# Side chain by side chain: a minibinder for a bacterial reductase

The surface this binder covers is a patchwork of helix and loop, with a small, lightly built stretch in the middle, exposed aromatic and methionine side chains on either side, and charges around the rim. It belongs to CDP-6-deoxy-L-threo-D-glycero-4-hexulose-3-dehydrase reductase from Betaproteobacteria, and the sequence here may be just one domain of that protein. All structures and effects on binding below are computed, and none is measured.

Target: MGSFFLREESDKPIVLIASGTGFAPVKGIIEHAIHHGITRPMQFYWGARTKADLYMSELAEGWAAAHPNIRYIPVLSEALPEDGWTGRTGFVHQAVLEDFADLSGHQVYACGAPVMVEAAHGTFIRERGLPEDEFFSDAFFLAKDMAAASKYTSC

Starting binder: SSPLERFLRYMAGKFVAYLGDLLNFIVERGITDPEDAARRISHFIEDFREEFESSLEMFLRRERERLLSQ

Predicted starting complex, target first:
């Protein structure tokens, strides 16, 4: 979709959240920033049920190890006993709410399950002061953007 | 193009691109154990199936609401 890309004209710190396969477009954002030498702080949360569901976790671990401006925080909602998980638990948007009391100076990039994207959108704006125009996600799943465009293209 | 056509093309494009990313990662990282590769691919496919079903349900609900409001 044409609206999910890094806003390079900003120098604001970045929060990125993904659930499931939403990792892929977030990877695109982070790798673009790395390739172009963009060193804005980036804190990336990847939510999954179990450790095995973080099917490319090693890549994100590598970004964080190589780049001081990047932090990677995997979040598991249904960790298995054999996972030996000592990291963050619960839903990915809740992990962001726990870590940031204020998002008024940030940009947020979110991709994944529609319910996660809507929860992040609603809570980050209403509860953490994120400006509505600083939340970026797949435009197709933010139906308000679709509805607004449809209104102005009336026949 | 219809809203349905745009939705279907969007989901198909995501599947191809996201699977491609995973397959490239497997090759570039040197994952040669077929069982490891299969597990990663299986988890990806299950996640995408769930995302597809959730997204389709949302699309259909919103289209029904839109049509009823005309």
């Amino acid at each position: 979709m044409g609206s999910f890309f890094l806003r390079e004209e900003s120098d604001k710190p970045i929060v990125l959240i993904a659930s499931g396969t939403g990792f892929a477009p977030v990877k695109g954002i982070i790798e673009h920033a790395i390739h172009h030498g963009i060193t804005r702080p980036m804190q990336f949360y990847w939510g999954a049920r179990t450790k095995a569901d973080l099917y490319m976790s090693e890549l994100a671990e590598g970004w964080a190890a190589a780049h001081p401006n990047i932090r990677y925080i995997p979040v598991l909602s249904e960790a298995l006993p054999e996972d030996g998980w000592t990291g963050r638990t619960g839903f990915v948007h809740q992990a962001v709410l726990e870590d940031f009391a204020d998002l008024s100076g940030h940009q947020v990039y979110a991709c994944g399950a529609p319910v996660m994207v809507e929860a992040a959108h609603g809570t980050f704006i209403r509860e953490r002061g994120l400006p509505e125009d600083e939340f970026f996600s797949d435009a197709f799943f933010l139906a308000k953007d679709m509805a607004a465009a449809s209104k102005y293209t009336s026949c | 193009s219809s809203p349905l056509e745009r939705f279907l093309r969007y989901m198909a494009g995501k599947f191809v691109a996201y699977l491609g990313d995973l397959l490239n990662f497997i090759v570039e990282r040197g994952i040669t154990d077929p069982e490891d590769a299969a597990r990663r691919i299986s988890h990806f496919i299950e996640d995408f199936r769930e995302e597809f079903e959730s997204s389709l349900e949302m699309f259909l609900r919103r289209e029904r609401e839109r049509l009823l409001s005309q």

The 70-residue binder lays two helices across this surface. Each candidate makes a pair of substitutions in the binder and is compared with the baseline, the best design so far. Residues belong to the binder unless marked as the target's.

Candidate 1. What does Tyr18Lys/Arg40Gln do? Tyr18, on the first helix, lies against the target's Thr21, Ala24 and Pro25. Arg40, on the second, hydrogen-bonds to the backbone of target Tyr55 and forms a salt bridge with target Glu58. Prediction: the calculation heavily disfavors the pair. No reliable binding arrangement emerges, so there are no new contacts to inspect. Giving up ring packing and a polar anchor together may be too much.

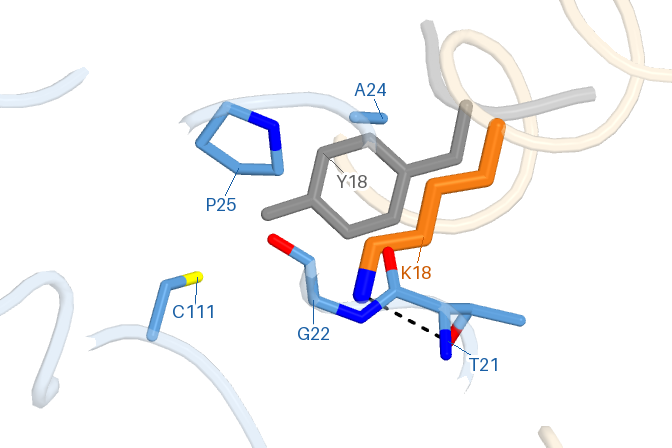
Tyr18Lys near target Thr21, Ala24 and Pro25, with the old side chain gray, the new one orange and target residues blue. Throughout, dashed lines are the polar contacts of just the one model drawn; the text counts only contacts that most of the models share.

Candidate 2. How about Tyr18His/Ser55Asp? Tyr18 covers the target's Thr21, Ala24 and Pro25, while Ser55 only grazes target Pro114 and Phe141. Prediction: this is expected to be a weaker binder. His18 keeps the packing and hydrogen-bonds to target Thr21, but Asp47 and Phe48 lose their packing. Asp55 rests on target Phe141, and a charge against that nonpolar ring may be part of the cost.

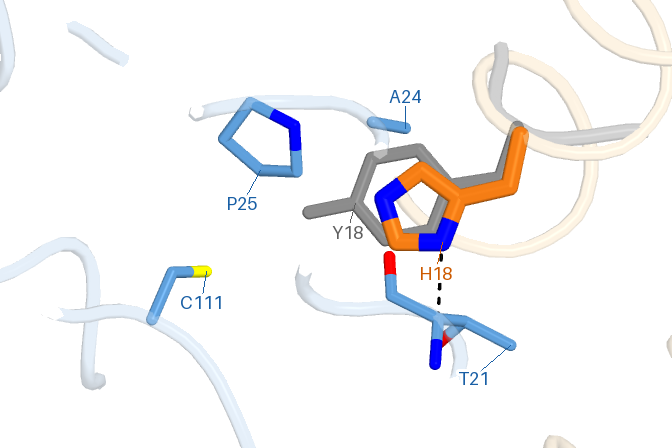
Tyr18His beside target Thr21, Ala24 and Pro25.

Candidate 3. What follows from Tyr10Phe/Glu50Leu? Tyr10 leans on the target's Phe140, and Glu50 pairs with target Arg49. Prediction: the modelled interaction is essentially unchanged. Phe10 keeps the ring contact, while Leu50 hardly reaches the arginine. Neither the hydroxyl nor the salt bridge seems to contribute much.

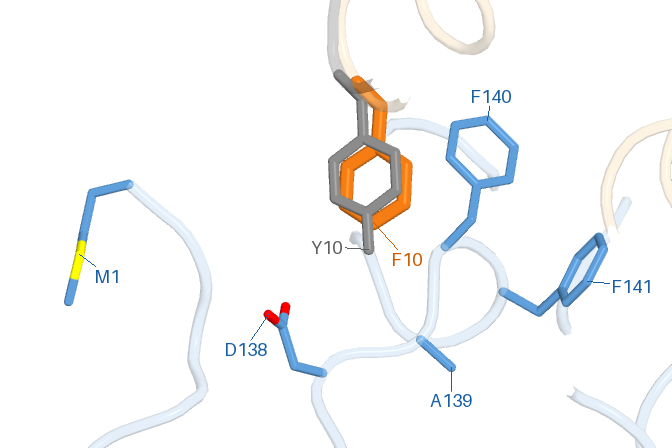
Tyr10Phe with target Asp138, Phe140 and Phe141.

Candidate 4. Where does Glu51Pro/Arg62Lys land? Glu51 hydrogen-bonds to the target's Thr21, and Arg62 has no consistent partner. Prediction: it comes out behind. Pro51 meets target Phe141, but the binder moves, and Phe7, Tyr18 and Met58 each give up some packing. Proline lacks the backbone NH that a helix relies on, so distortion is a plausible cause.

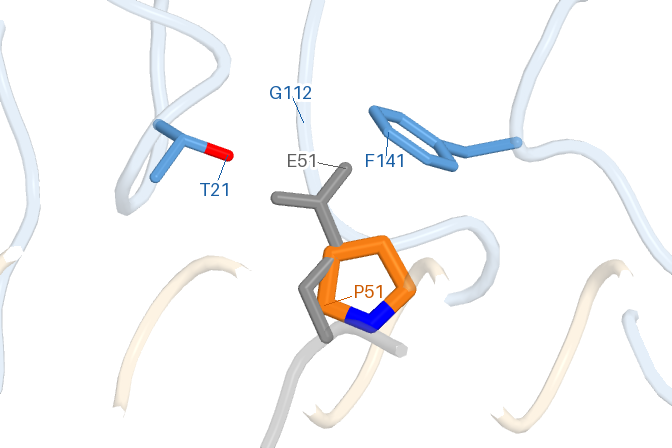
Glu51Pro near target Thr21, Gly112 and Phe141.

Candidate 5. And Tyr18Asp/Glu50Asp? These replace the ring over the target's Thr21, Ala24 and Pro25 and shorten the acid that reaches target Arg49. Prediction: the candidate is inferior by the score. Asp18 touches only target Ala24, and Asp50 has no lasting contact. Since candidate 3 lost the same salt bridge harmlessly, the uncovered patch under position 18 is the likelier problem.

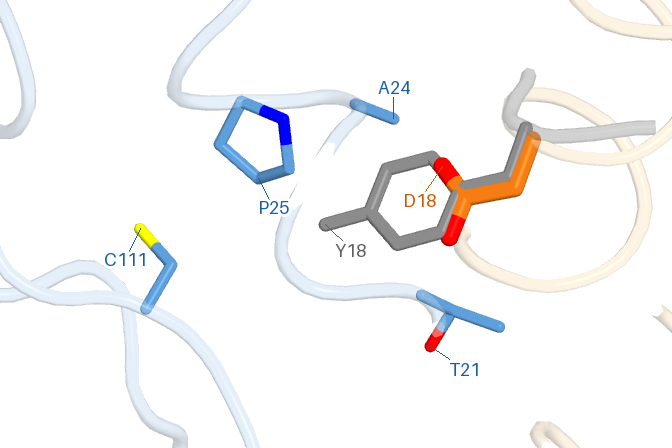
Tyr18Asp with target Thr21, Ala24 and Pro25.

Candidate 6. What happens with Tyr10Arg/Arg39Ser? Tyr10 rests on the target's Phe140, whereas Arg39 makes no regular contact. Prediction: the calculation favors this pair, and it becomes the baseline. Arg10 still lies on target Phe140, and Ser39 stays clear of the target. Phe7 leaves that same ring, and His43 loses its hydrogen bond to target Asp53. These contacts do not explain the gain, and neither substitution can claim it alone.

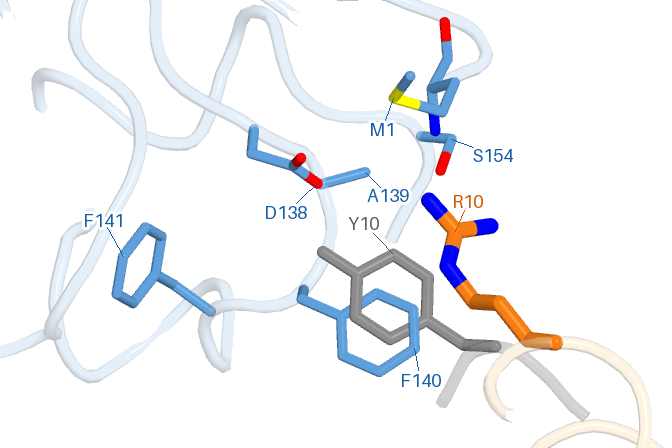
Tyr10Arg near target Asp138, Phe140 and Phe141.

Candidate 7. How does Met11Lys/Arg40Met fare? Met11 has no stable target contact here, while Arg40 links the target's Tyr55 backbone and Glu58. Prediction: the modelled interaction gets weaker. The binder shifts, Lys11 finds no partner, and Met40 merely brushes target Tyr55. Methionine offers length but no charge or hydrogen-bond donor, which probably matters here.

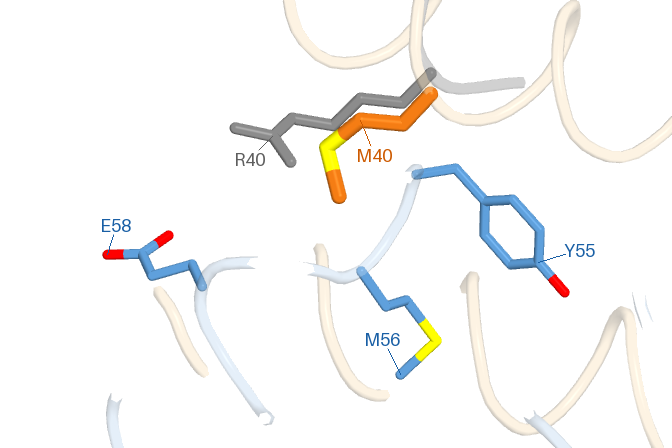
Arg40Met beside target Tyr55, Met56 and Glu58.

Candidate 8. What about Asp21Val/Arg40Asn? Asp21 forms a salt bridge with the target's Lys27, and Arg40 holds target Tyr55 and Glu58. Prediction: a weaker binder is expected. Val21 nestles against target Ala24, Lys27 and Met56, and Asn40 against target Tyr55, while Phe25 and Arg29 part from target Glu58. The added packing apparently cannot repay the lost charge pairing.

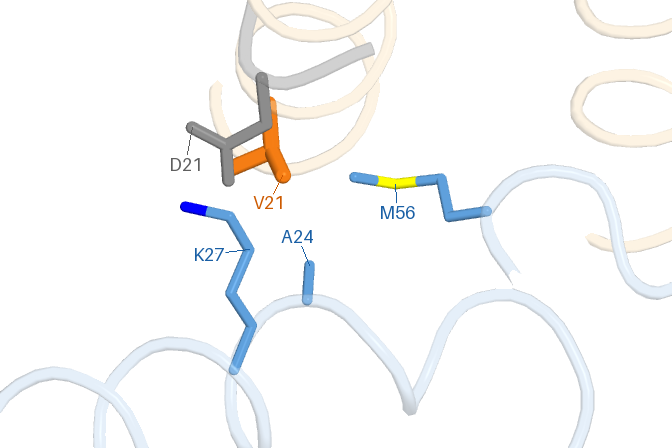
Asp21Val with target Ala24, Lys27 and Met56.

Candidate 9. What is the effect of Arg40Phe/Phe44Ala? Arg40 bonds to the target's Tyr55 backbone and Glu58. One helical turn along, Phe44 sits against target Thr21 and Tyr55. Prediction: this falls far behind the baseline, with no dependable placement on the target. A ring cannot reproduce arginine's polar bonds and alanine cannot fill a ring's space, so neighboring supports probably go together.

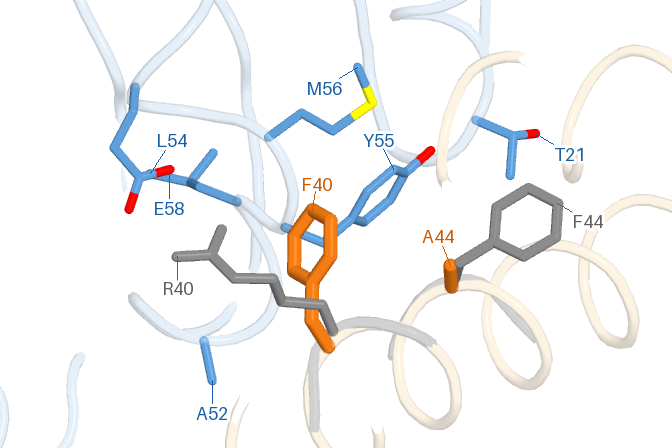
Arg40Phe/Phe44Ala laid onto the earlier design's pose, near target Thr21, Tyr55 and Glu58.

Candidate 10. How does Asp47Ser/Glu65Leu compare? Asp47 contacts the target's Gly20 and lies near target Asp53, another acid. Glu65 skims target Lys144. Prediction: the pair is superior by the score and is carried forward, joining Arg10 and Ser39 in the baseline. Ser47 lightly touches target Thr21 and Asp53, and Leu65 has no steady partner. Glu51 adds packing and a backbone hydrogen bond at target Thr21, and Phe7 meets target Phe141. Relief of acid–acid repulsion is a reasonable explanation, though Ser47 is never tested alone.

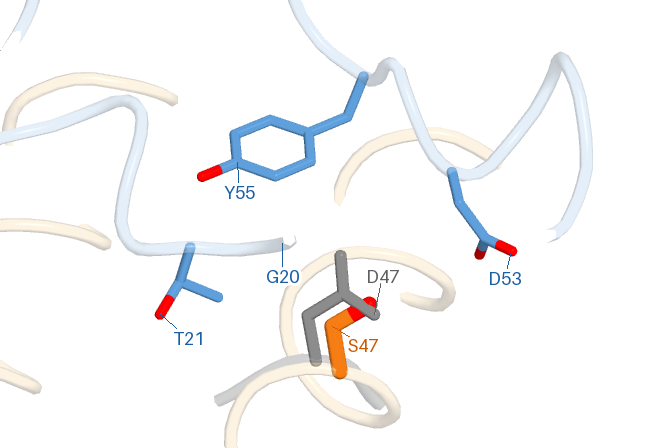
Asp47Ser near target Gly20, Thr21 and Asp53.

Candidate 11. What comes of His43Phe/Phe48Trp? His43 lies on the target's Ala52 and Asp53, and Phe48 on target Thr21. Prediction: the calculation disfavors it. Phe43 keeps the same neighbors, but Trp48 scarcely meets the threonine. The binder shifts, and Glu51 loses its packing and backbone hydrogen bond there. The bulkier tryptophan may fit this spot poorly.

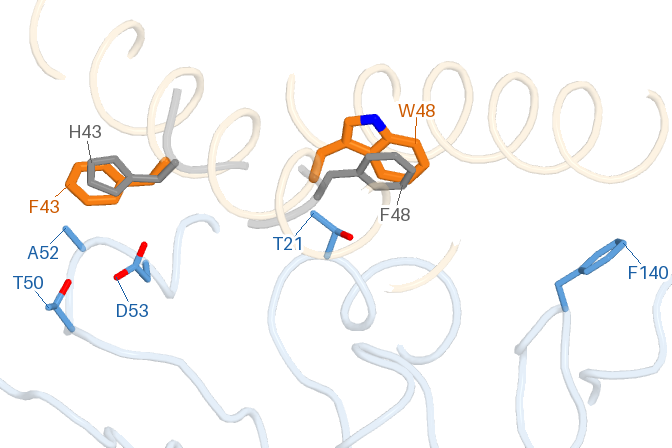
His43Phe/Phe48Trp with target Thr21, Ala52 and Asp53.

Candidate 12. Where does Phe44Gln/Phe59Gln leave things? Phe44 spans the target's Thr21 and Tyr55, and in this baseline Phe59 rests on target Met146. Prediction: the modelled interaction gets much weaker. Gln44 retains only the tyrosine contact, Gln59 loses touch with the target, and the binder moves. Polar amides are probably poor stand-ins for these hydrophobic rings. As in candidate 9, a large drop accompanies the loss of Phe44.

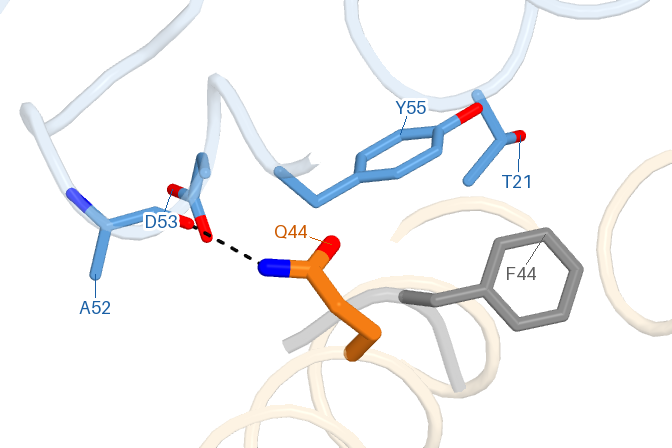
Phe44Gln beside target Thr21, Asp53 and Tyr55.

Candidate 13. What does Arg6Tyr/Glu50Lys bring? Arg6 has no persistent contact, and Glu50 pairs with the target's Arg49. Prediction: it comes out about level, so the baseline stays. Tyr6 reaches target Tyr152, while Lys50 puts a positive charge near target Arg49. A gain and a loss could be canceling, but together with candidate 3 this suggests that position 50 is forgiving.

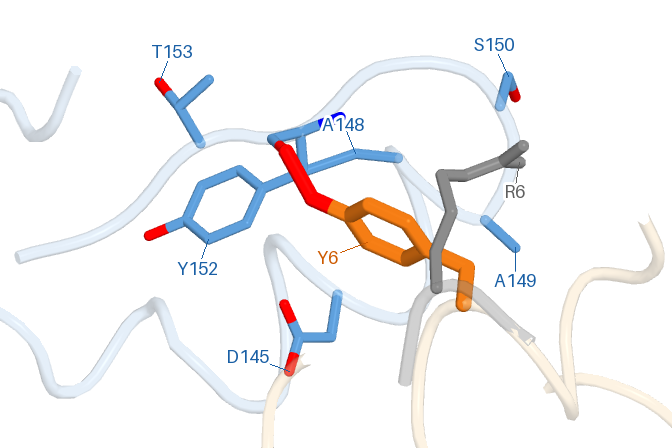
Arg6Tyr near target Asp145 and Tyr152.

Candidate 14. And Tyr18Arg/Phe25Tyr? Tyr18 covers the target's Thr21, Ala24 and Pro25, and Phe25 lies on target Met56 and Leu59. Prediction: the calculation has no real preference, and neither change is kept. Arg18 preserves the packing, hydrogen-bonds to target Thr21 and pairs with target Asp138, which Lys14 releases. Tyr25 keeps its neighbors and hydrogen-bonds to target Glu58. Met11 and Glu51 leave target Phe140, so the new bonds may simply offset lost contacts.

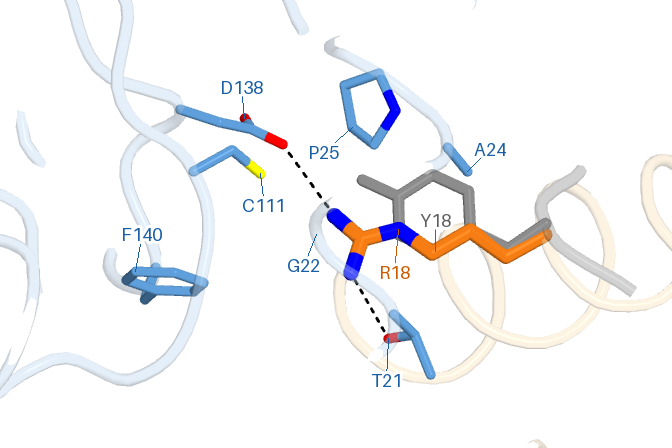
Tyr18Arg with target Thr21, Ala24, Pro25 and Asp138.

Candidate 15. How does Lys14Gln/Glu51Tyr turn out? Lys14 forms a salt bridge with the target's Asp138. Glu51 hydrogen-bonds to target Thr21 and leans on it and on target Phe140. Prediction: expected binding stays about the same, and the baseline stands. Gln14 only brushes the aspartate, Tyr51 settles against target Gly112, and the binder shifts. The original polar bonds seem replaceable, which supports helix distortion as the trouble in candidate 4.

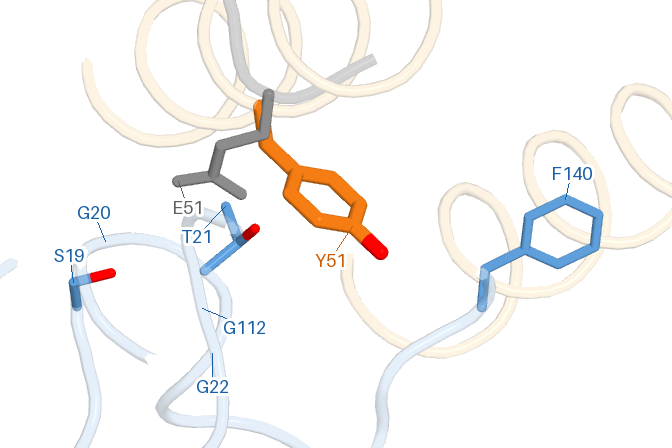
Glu51Tyr near target Thr21, Gly112 and Phe140.

Candidate 16. What happens with Tyr18Asp/Leu19Phe? Tyr18 sits on the target's Thr21, Ala24 and Pro25, while adjacent Leu19 has no regular target contact. Prediction: this is inferior by the score. Asp18 again reaches only target Ala24, and Phe19 finds no partner. The binder moves, and Met11, Lys14 and Met58 lose contacts. A second drop with a different companion substitution suggests that a short acid suits position 18 poorly.

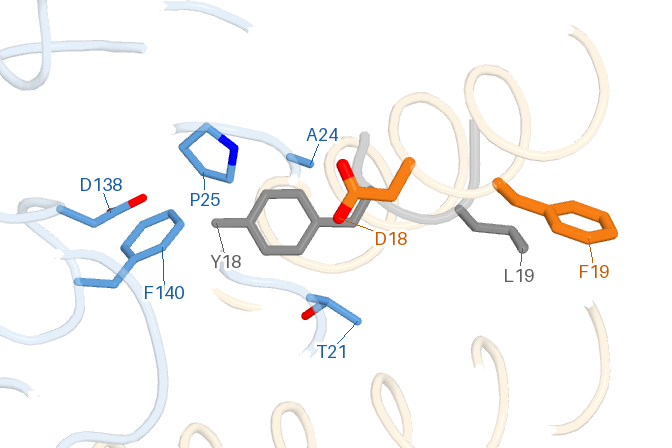
Tyr18Asp/Leu19Phe with target Thr21, Ala24 and Pro25.

Candidate 17. What about Tyr18Ile/Arg29Gln? Tyr18 lies across the target's Thr21, Ala24 and Pro25, and Arg29 rests against target Glu58. Prediction: the candidate comes out behind. Ile18 touches target Ala24 and Tyr55 but misses the threonine and proline, and Gln29 hardly meets the glutamate. Hydrophobicity without reach may be insufficient at position 18, though losing Arg29 could also contribute.

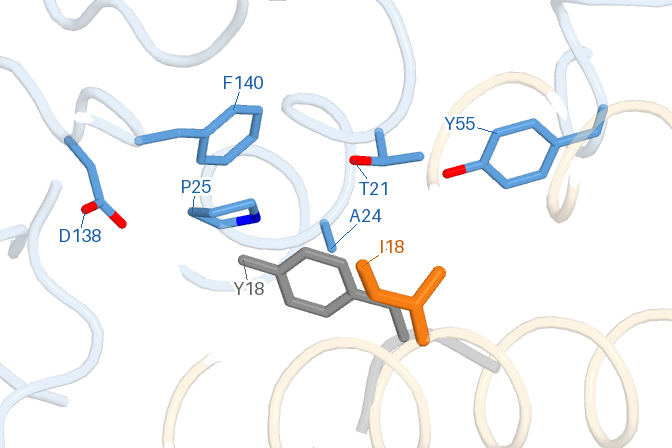
Tyr18Ile near target Thr21, Ala24, Pro25 and Tyr55.

Candidate 18. What does Pro3His/Arg10Met do? Pro3 makes no lasting contact, while in this baseline Arg10 forms salt bridges with the target's Asp138 and Asp145. Prediction: the modelled interaction holds roughly steady, and the baseline is retained. Neither new side chain engages the target consistently. Those salt bridges therefore seem to add little, perhaps because water competes well for exposed charges.

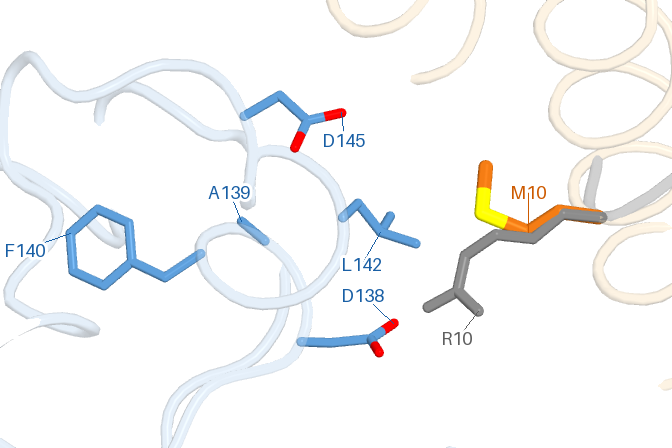
Arg10Met with target Asp138, Phe140 and Asp145.

The best design overall is candidate 10, carrying Tyr10Arg/Arg39Ser/Asp47Ser/Glu65Leu. Its interface is confidently modelled, and it is expected to be a much stronger binder than the starting design.

Final binder: SSPLERFLRRMAGKFVAYLGDLLNFIVERGITDPEDAASRISHFIESFREEFESSLEMFLRRERLRLLSQ

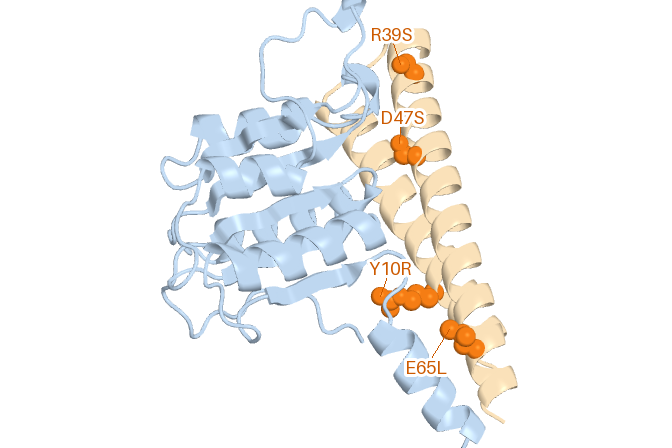
The whole final complex, with the target pale blue, the binder pale orange and side chains that differ from the start as orange spheres.

So what does this target want? Substitutions come in pairs, so each lesson is an inference. The predictions favor a large side chain at position 18 that covers the target's Thr21, Ala24 and Pro25. Tyrosine serves, as does arginine alongside Tyr25, while candidates with aspartate, isoleucine, histidine or lysine there all trail. They also favor Phe44 against target Thr21 and Tyr55, and Arg40 joining the target's Tyr55 backbone to its Glu58. Every candidate that replaces either one falls behind.

Around that center, the favored design keeps hydrophobic Leu22 and Phe25 over target Met56, Phe48 on target Thr21, and Met58 and Phe59 toward target Pro114 and Met146. Asp21 pairs with target Lys27, and a small, neutral residue at position 47 appears to suit the space near target Asp53. The salt bridges from positions 10, 14 and 50 look negotiable. The predictions argue against an acid beside target Asp53, proline within the second helix, extra bulk at position 48, and trading the central aromatic rings for small or polar side chains.